# Nanobody edits against a Muriicola DUF3347 domain-containing protein

The target was a DUF3347 domain-containing protein from Muriicola: MKKAGIILSILLSVALSCKEEKKDAAPEIGSGTELQSSSGMADASFSSDRLDRAFEEYQQLRAALVASDGESAQKAAALLSETLGEEEDGLTPTAKSIASTKELEVQRALFSELTASLDPLFREALRDGEIYQQYCPMAFEGKGGYWISDKEEIRNPYYGDKMLTCGKVTEVIKR

The starting binder was a nanobody, numbered sequentially along its chain: DVQLQASGGGSVQAGGSLRLSCVASQNIASFLFMGWYRQVPGSQRERVALIIGSTIVYAGSVEGRFTISRDNAKNSIYLQMNNLKPEDSAVYYCRAFRRESYWGQGTQVTVSS

The two are predicted to dock like this:
């Protein structure tokens, strides 16, 4: 009468790692609600003011893509391009290319490239705090897509609201 | 372990044409994007043309003169360069991206006046 119902119910806790989640009051970035993204300023710092700014502008770009806001993505990419300057081969042209188009699909593809290029730079330059390498295996028709976040929470830049929480932390980088 | 072999460079007079080829050691349908970059001595490498799925993007300086194309059966991309100008002289590199960037060794294009 008493032992069968306890153990087996836990086996159903198999996680749905990617489910469509459509929710309420998820932060709307498009209205110039630019503040309160200061979490990156509090939690992570880098080897120079330029890299601190680049990381913050990268987070603004990611947030614009999360919001599916191509115009805000253009603006963030333009700022990032100015901050990176002429010394970063491959990085500045990619950021400029994102700034030159309104097409979200193109912006997201170039953001994946930009992330791959910035990952070693941010990783090497991190001096305090934590940043998170995150990954969605479904992005780009199953080819996968990475991004770097200042928070452990998953906010998917490749899908936005369609699959906002699709992804996982693949590495925590901390100093 | 992706190898990209670029070829088709050479010398040509202004107004001439060249066609660059880039052969990949793996199925090019697997890359998120592929494209062409160029570099002159003392400058940063700049994007010339990019294919992302069905979307093609050109640098403004080459739009209308250059055409990028793809042949999945030959694991190749191409850059048809028409109406060449001396400022097009550079080493041209093909690039592919999947999870990391892969670069070809480059092919020299020289356009004389």
């Amino acid at each position: 009468m008493k032992k069968a119902g306890i153990i087996l119910s836990i086996l159903l806790s198999v996680a749905l790692s990617c489910k469509e989640e459509k929710k309420d009051a998820a932060p709307e970035i498009g209205s110039g609600t630019e503040l309160q993204s200061s979490s990156g300023m509090a939690d992570a710092s880098f080897s120079s003011d330029r890299l601190d700014r680049a990381f913050e502008e990268y987070q603004q770009l990611r947030a614009a893509l999360v919001a599916s806001d191509g115009e805000s993505a253009q603006k963030a990419a333009a700022l990032l391009s100015e901050t990176l300057g002429e010394e970063e081969d491959g990085l500045t042209p990619t950021a400029k290319s994102i700034a030159s188009t309104k097409e979200l699909e193109v912006q997201r593809a170039l953001f994946s490239e930009l992330t791959a290029s910035l990952d070693p730079l941010f990783r090497e330059a991190l001096r305090d705090g934590e940043i998170y390498q995150q990954y969605c295996p479904m992005a780009f028709e199953g080819k996968g897509g990475y991004w770097i976040s200042d928070k452990e929470e998953i906010r998917n830049p490749y899908y936005g609201d369609k699959m906002l929480t699709c992804g996982k932390v693949t590495e925590v980088i901390k100093r | 372990d992706v190898q990209l072999q670029a070829s088709g460079g050479g010398s040509v007079q202004a107004g001439g044409s060249l066609r660059l080829s880039c052969v990949a050691s793996q199925n090019i349908a697997s890359f998120l994007f592929m494209g062409w970059y160029r570099q002159v001595p003392g400058s940063q490498r700049e994007r010339v043309a990019l294919i992302i799925g069905s979307t093609i993007v050109y640098a403004g300086s080459v739009e209308g003169r250059f055409t990028i194309s793809r042949d999945n059966a030959k694991n190749s991309i191409y850059l048809q360069m028409n109406n060449l100008k001396p400022e097009d002289s550079a080493v041209y590199y093909c690039r592919a991206f999947r999870r990391e960037s892969y670069w070809g060794q480059g092919t020299q294009v020289t356009v004389s006046s």

All structures and changes in binding described here were predicted, not measured.

## A29G+S30N

With A29G+S30N, predicted binding held about steady versus the starting design, the current lead. In the binder's CDR1, the backbone of A29 had hydrogen-bonded to target K143, a loop residue that G29 only grazed. Position 30 brushed K143 as either serine or asparagine. Binder R98 gained packing against K143 and a hydrogen bond to its backbone, which may have offset the lost bond. The edits were not kept.

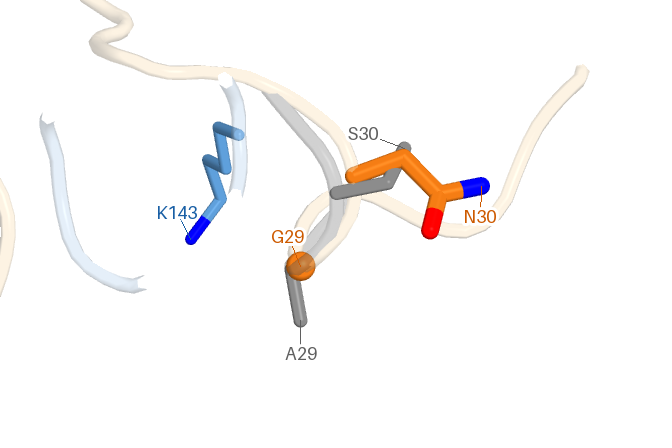
A29G+S30N beside target K143, with old side chains in gray, new ones in orange and target residues in blue. These views use one predicted model apiece and draw its polar contacts as dashes; only those that persist from model to model count as bonds in the text.

## F31V+F33T+V57H

The predicted outcome for F31V+F33T+V57H, compared with the current lead, was a loss. Binder F31 had scarcely reached target K143, but F33 had packed against target E113, and V57 in CDR2 against target V106, both helical residues. The variant could not be placed reliably. Trading nonpolar packing groups for polar ones was a plausible cause.

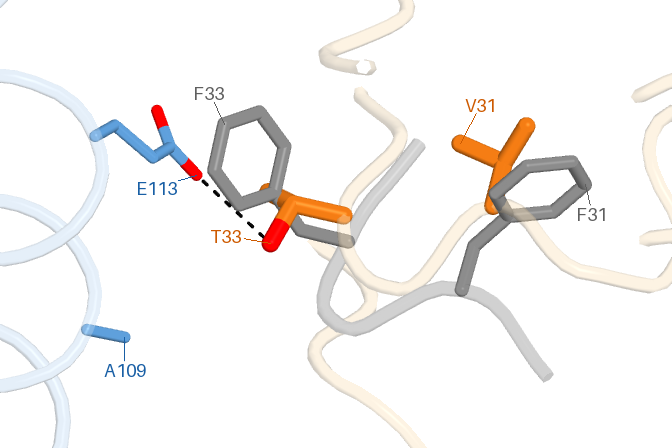
F33T and F31V with target A109 and E113.

## S30D+L32D+F33N

The S30D+L32D+F33N variant was predicted to bind less strongly than the current lead, and had no dependable binding geometry. Binder L32 had rested on target F140, and F33 on target E113. The edits removed both hydrophobic side chains and added negative charge near an acidic surface, either of which could have hurt.

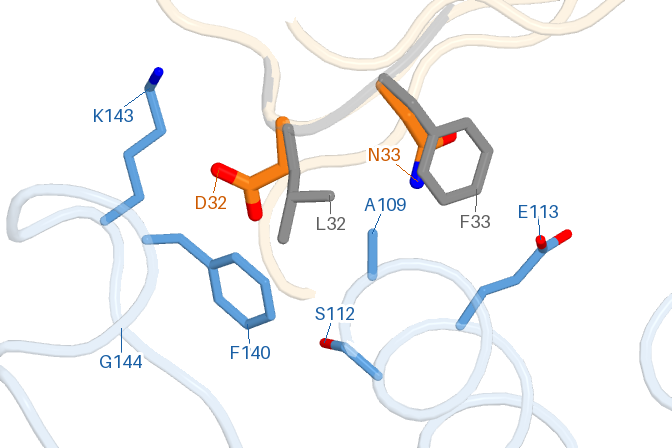
L32D and F33N, overlaid on the earlier pose, with target S112, E113, F140 and K143.

## S30G+L32D+F33N

Introducing S30G+L32D+F33N brought a decline in predicted binding from the current lead, again without a reliable pose. Binder position 30, at the fringe of target K143, now carried no charge. The loss therefore did not require D30, and suspicion fell on the shared L32D+F33N pair.

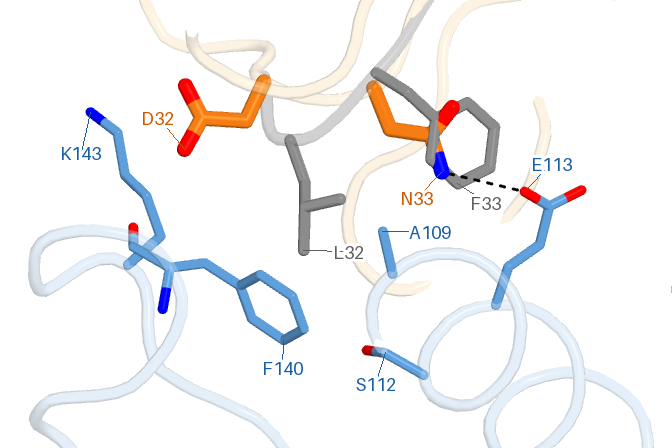
L32D and F33N with target S112, E113, F140 and K143.

## F31T+L32P+R95S

With F31T+L32P+R95S, predicted binding deteriorated versus the current lead. Binder F31 had been peripheral, whereas L32 had packed on target F140, and R95 in CDR3 had formed a salt bridge with target E113. Serine cannot form that bridge, and proline may have distorted CDR1. No trustworthy pose emerged to separate these possibilities.

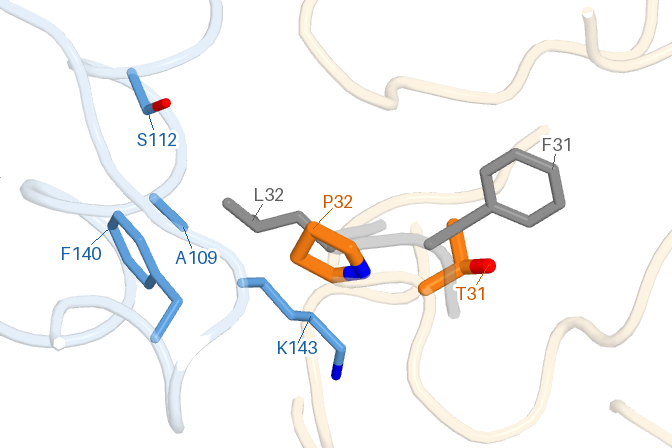
L32P and F31T, overlaid on the earlier pose, with target A109, S112, F140 and K143.

## I52A+R95G

For I52A+R95G, the predicted outcome against the current lead was a gain. The binder shifted on the target. I52 in CDR2 had packed on target V106 and A109, whereas A52 lay against target F140. G95 gave up the salt bridge to target E113 and made no lasting contact.

Binder L32 moved from target F140 to G144 and Y146, while F33 gained target S112 and F97 left S112 and E113. The smaller side chains may have allowed a better overall fit, worth more than the bridge. This design became the current lead.

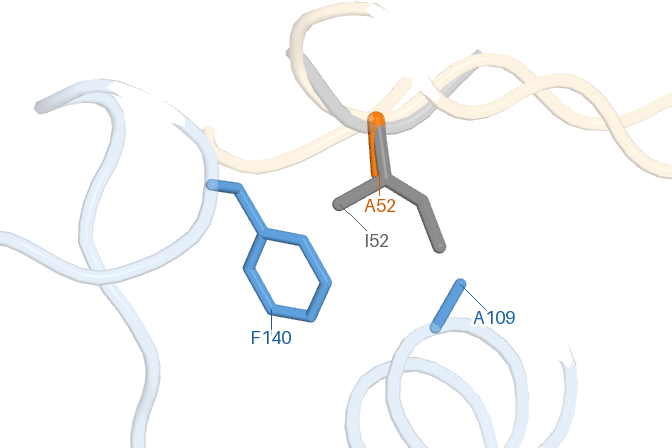
I52A with target A109 and F140, the old binder overlaid on the new pose.

## L32R+S54E+R99K

The L32R+S54E+R99K variant was predicted to bind far less strongly than the current lead, and its placement was uncertain. Binder L32 had packed on target G144 and Y146, and S54 had hydrogen-bonded to target E141, which a glutamate might repel. Binder R99, although near the like-charged target R123, had packed on Q133 and Y146, hydrogen-bonded to Q133 and formed a salt bridge with E171. Lysine kept the charge but lacked arginine's flat hydrogen-bonding group.

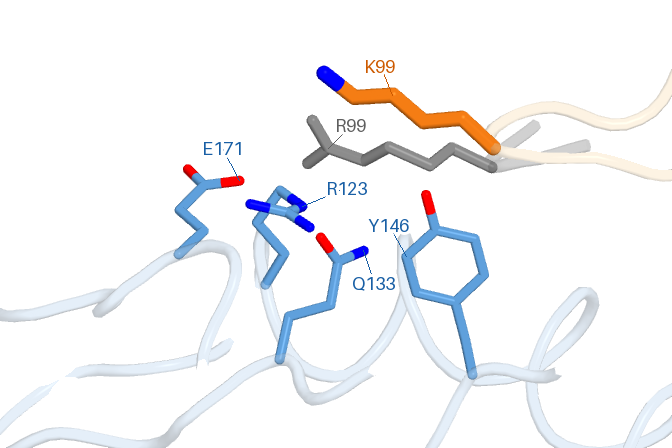
R99K, overlaid on the earlier pose, with target R123, Q133, Y146 and E171.

## F31Y+F33V+L50F

Introducing F31Y+F33V+L50F produced a steep decline in predicted binding from the current lead, with no credible pose. Binder F31 had only skimmed target K143, but F33 had covered target S112, E113 and A116, and L50 had packed on A109 and E113. Shrinking one side chain while enlarging the other may have spoiled the fit along this helix.

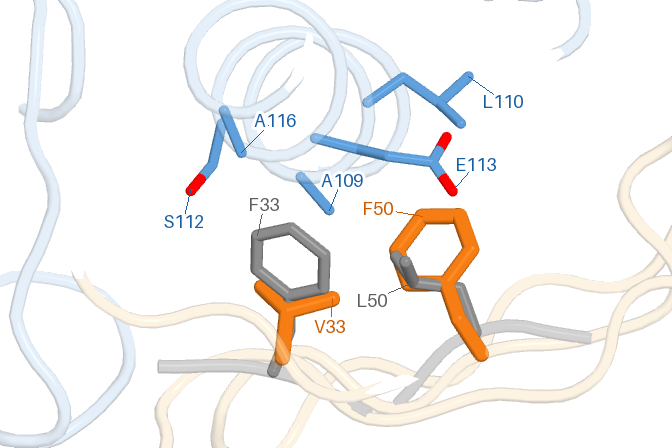
L50F and F33V, overlaid on the earlier pose, with target A109, S112, E113 and A116.

## F33L+A52R+R99S

With F33L+A52R+R99S, predicted binding deteriorated sharply versus the current lead, and the complex could not be modelled with confidence. Leucine replaced the binder's ring on the target helix, a long charged arginine replaced the alanine against target F140, and serine was probably too short for R99's contacts with target Q133, Y146 and E171. Any of these could have contributed.

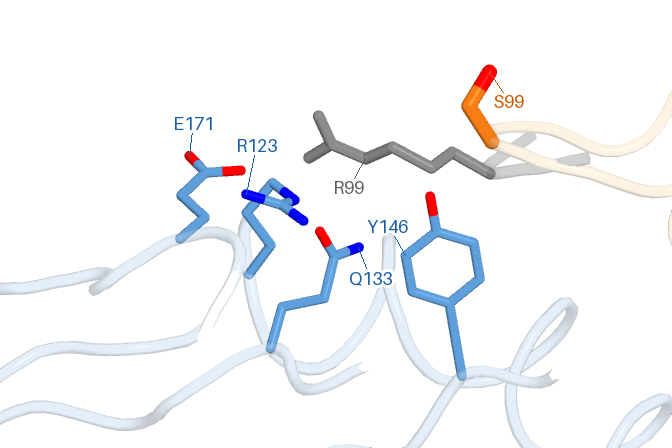
R99S, overlaid on the earlier pose, with target R123, Q133, Y146 and E171.

## A29Y+F33Y+R99L

The predicted outcome for A29Y+F33Y+R99L, relative to the current lead, was a large loss. No reliable pose was found. Tyrosine added bulk where the binder's A29 backbone had bonded to target K143, and a hydroxyl where F33 had met the helix. Leucine could not reproduce R99's polar contacts with target Q133 and E171. Even an aromatic replacement at 33 thus fared poorly, though its own share was unknown.

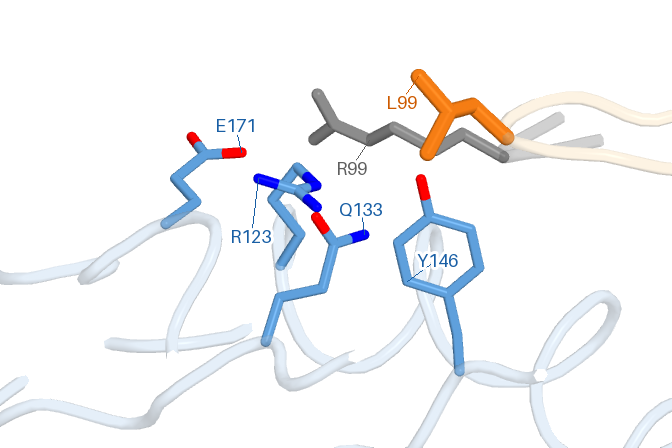
R99L, overlaid on the earlier pose, with target R123, Q133, Y146 and E171.

## A52Q+S54A+G95R

The A52Q+S54A+G95R variant was predicted to bind far more strongly than the current lead. Binder Q52 kept the packing on target F140 and added a hydrogen bond to target S112. The restored R95 hydrogen-bonded to target S117, rather than pairing with E113 as it originally had. A54 lost serine's hydrogen bond and only grazed target E141.

Binder R47 gained packing on target E113, and F97 on Y146. Binder F33 left target S112, while R99 lost its packing on Y146 and its unfavorable proximity to R123. Long polar side chains reaching the helix's serines plausibly helped, although no edit was isolated. This design became the current lead.

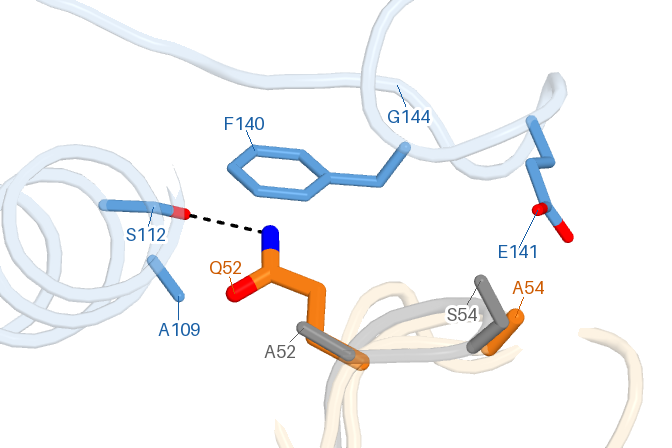
A52Q and S54A with target S112, F140 and E141.

## L32N+A54S

Introducing L32N+A54S gave essentially no shift in predicted binding from the current lead. Binder N32 exchanged leucine's packing on target G144 and Y146 for a hydrogen bond to the K143 backbone. S54 bonded to target E141 through both backbone and side chain. Polar gains may have balanced lost packing, so leucine at 32 did not appear indispensable. The edits were not kept.

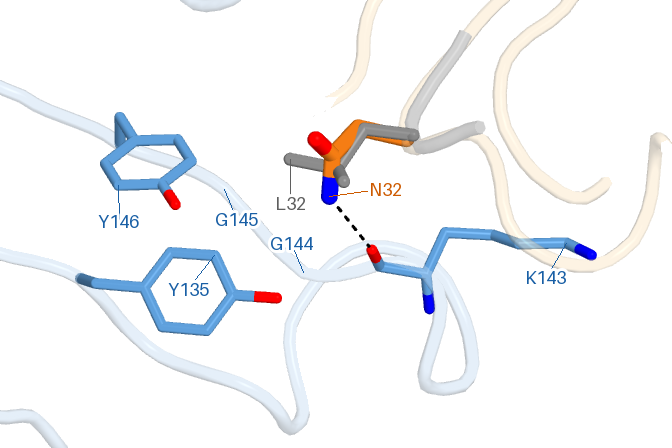
L32N with target K143, G144 and Y146.

## F31Y+G53L+F97V

With F31Y+G53L+F97V, predicted binding fell far below that of the current lead. Binder Y31 gained a backbone hydrogen bond to target K143, and L53 packed on E141 and K143 where glycine had only skirted the loop. V97 kept target A116 but lost phenylalanine's contact with Y146. Losing that aromatic packing, or glycine's backbone freedom, may have outweighed the additions.

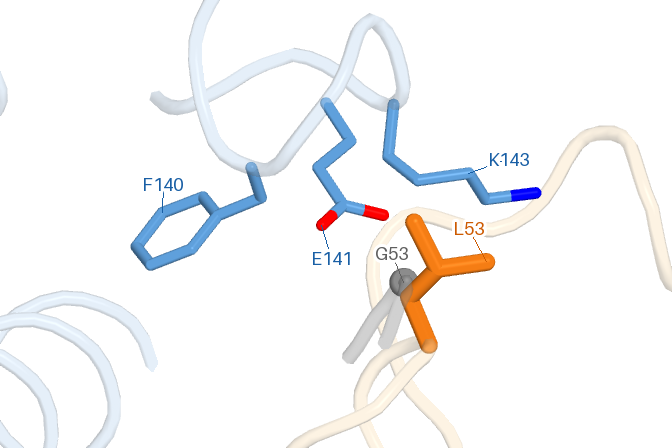
G53L with target F140, E141 and K143.

## A54N+R99L

For A54N+R99L, the predicted outcome against the current lead was a large loss. Binder N54 made no persistent contact where alanine had grazed target E141. L99 packed on target Y146, which arginine had only brushed, while binder R47 lost its packing on E113. These modest changes did not explain so large a drop.

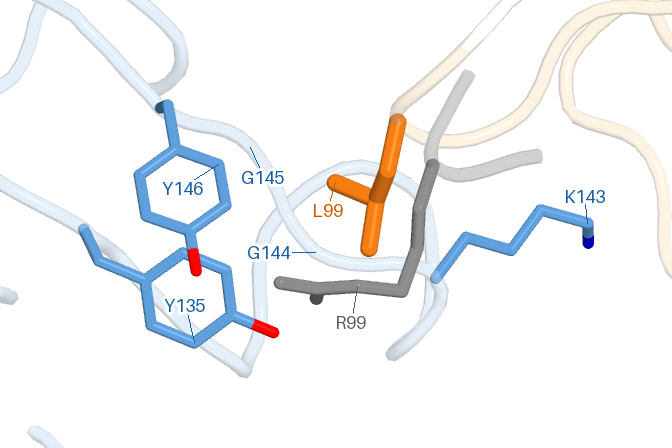
R99L with target K143, G144 and Y146, the old binder overlaid on the new pose.

## A54I+R95N+F97V

The A54I+R95N+F97V variant was predicted to bind far less strongly than the current lead. Binder I54 gained packing and a backbone hydrogen bond with target E141, and R47 bonded to target T94. However, N95 lost the bond to target S117, V97 lost Y146 and scarcely reached A116, and binder Y37 no longer packed on E113. Shortening these CDR3 side chains probably cost more than the new contacts returned.

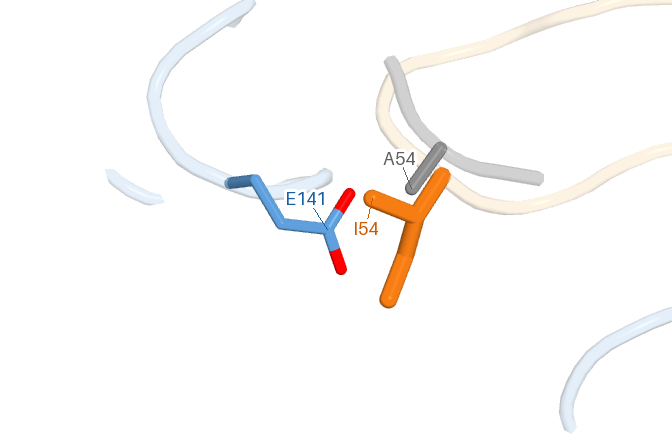
A54I with target E141.

## What the target wants from a binder

The best design came from A52Q+S54A+G95R and was predicted to bind far better than the start, from which it differed only by I52Q+S54A: DVQLQASGGGSVQAGGSLRLSCVASQNIASFLFMGWYRQVPGSQRERVALIQGATIVYAGSVEGRFTISRDNAKNSIYLQMNNLKPEDSAVYYCRAFRRESYWGQGTQVTVSS

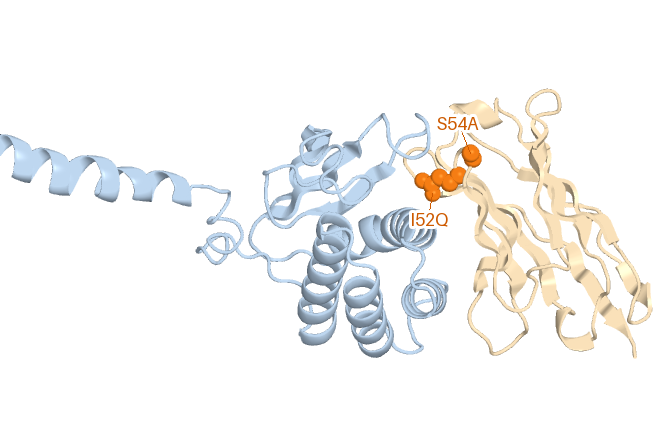
The final complex, with the target in pale blue, the binder in pale orange and side chains that differ from the start as orange spheres.

The predictions favored a binder that covered the helical surface around target E113 and reached F140, K143 and Y146. Binder F33, L50 and V57 supplied nonpolar packing along the helix, and F97 spanned target A116 and Y146. In the framework, binder Y37 hydrogen-bonded to E113 and R47 formed a salt bridge with it, while Q44, R45 and E46 met the target around E86, D89 and P93. These framework residues were never edited.

The favored combination also had long polar side chains at binder 52 and 95, glutamine for target S112 and F140 and arginine for S117. Beside the target's loop, alanine or serine served at 54, and leucine or asparagine at 32.

The predictions argued against replacing F33 or R99, shrinking F97, adding bulk at 53 or 54, and putting charge or proline at 32. Each was tested only alongside other edits, so these were cautions rather than isolated effects. Extra contacts with the E141 to K143 loop did not rescue designs that gave up CDR3's hold on the target.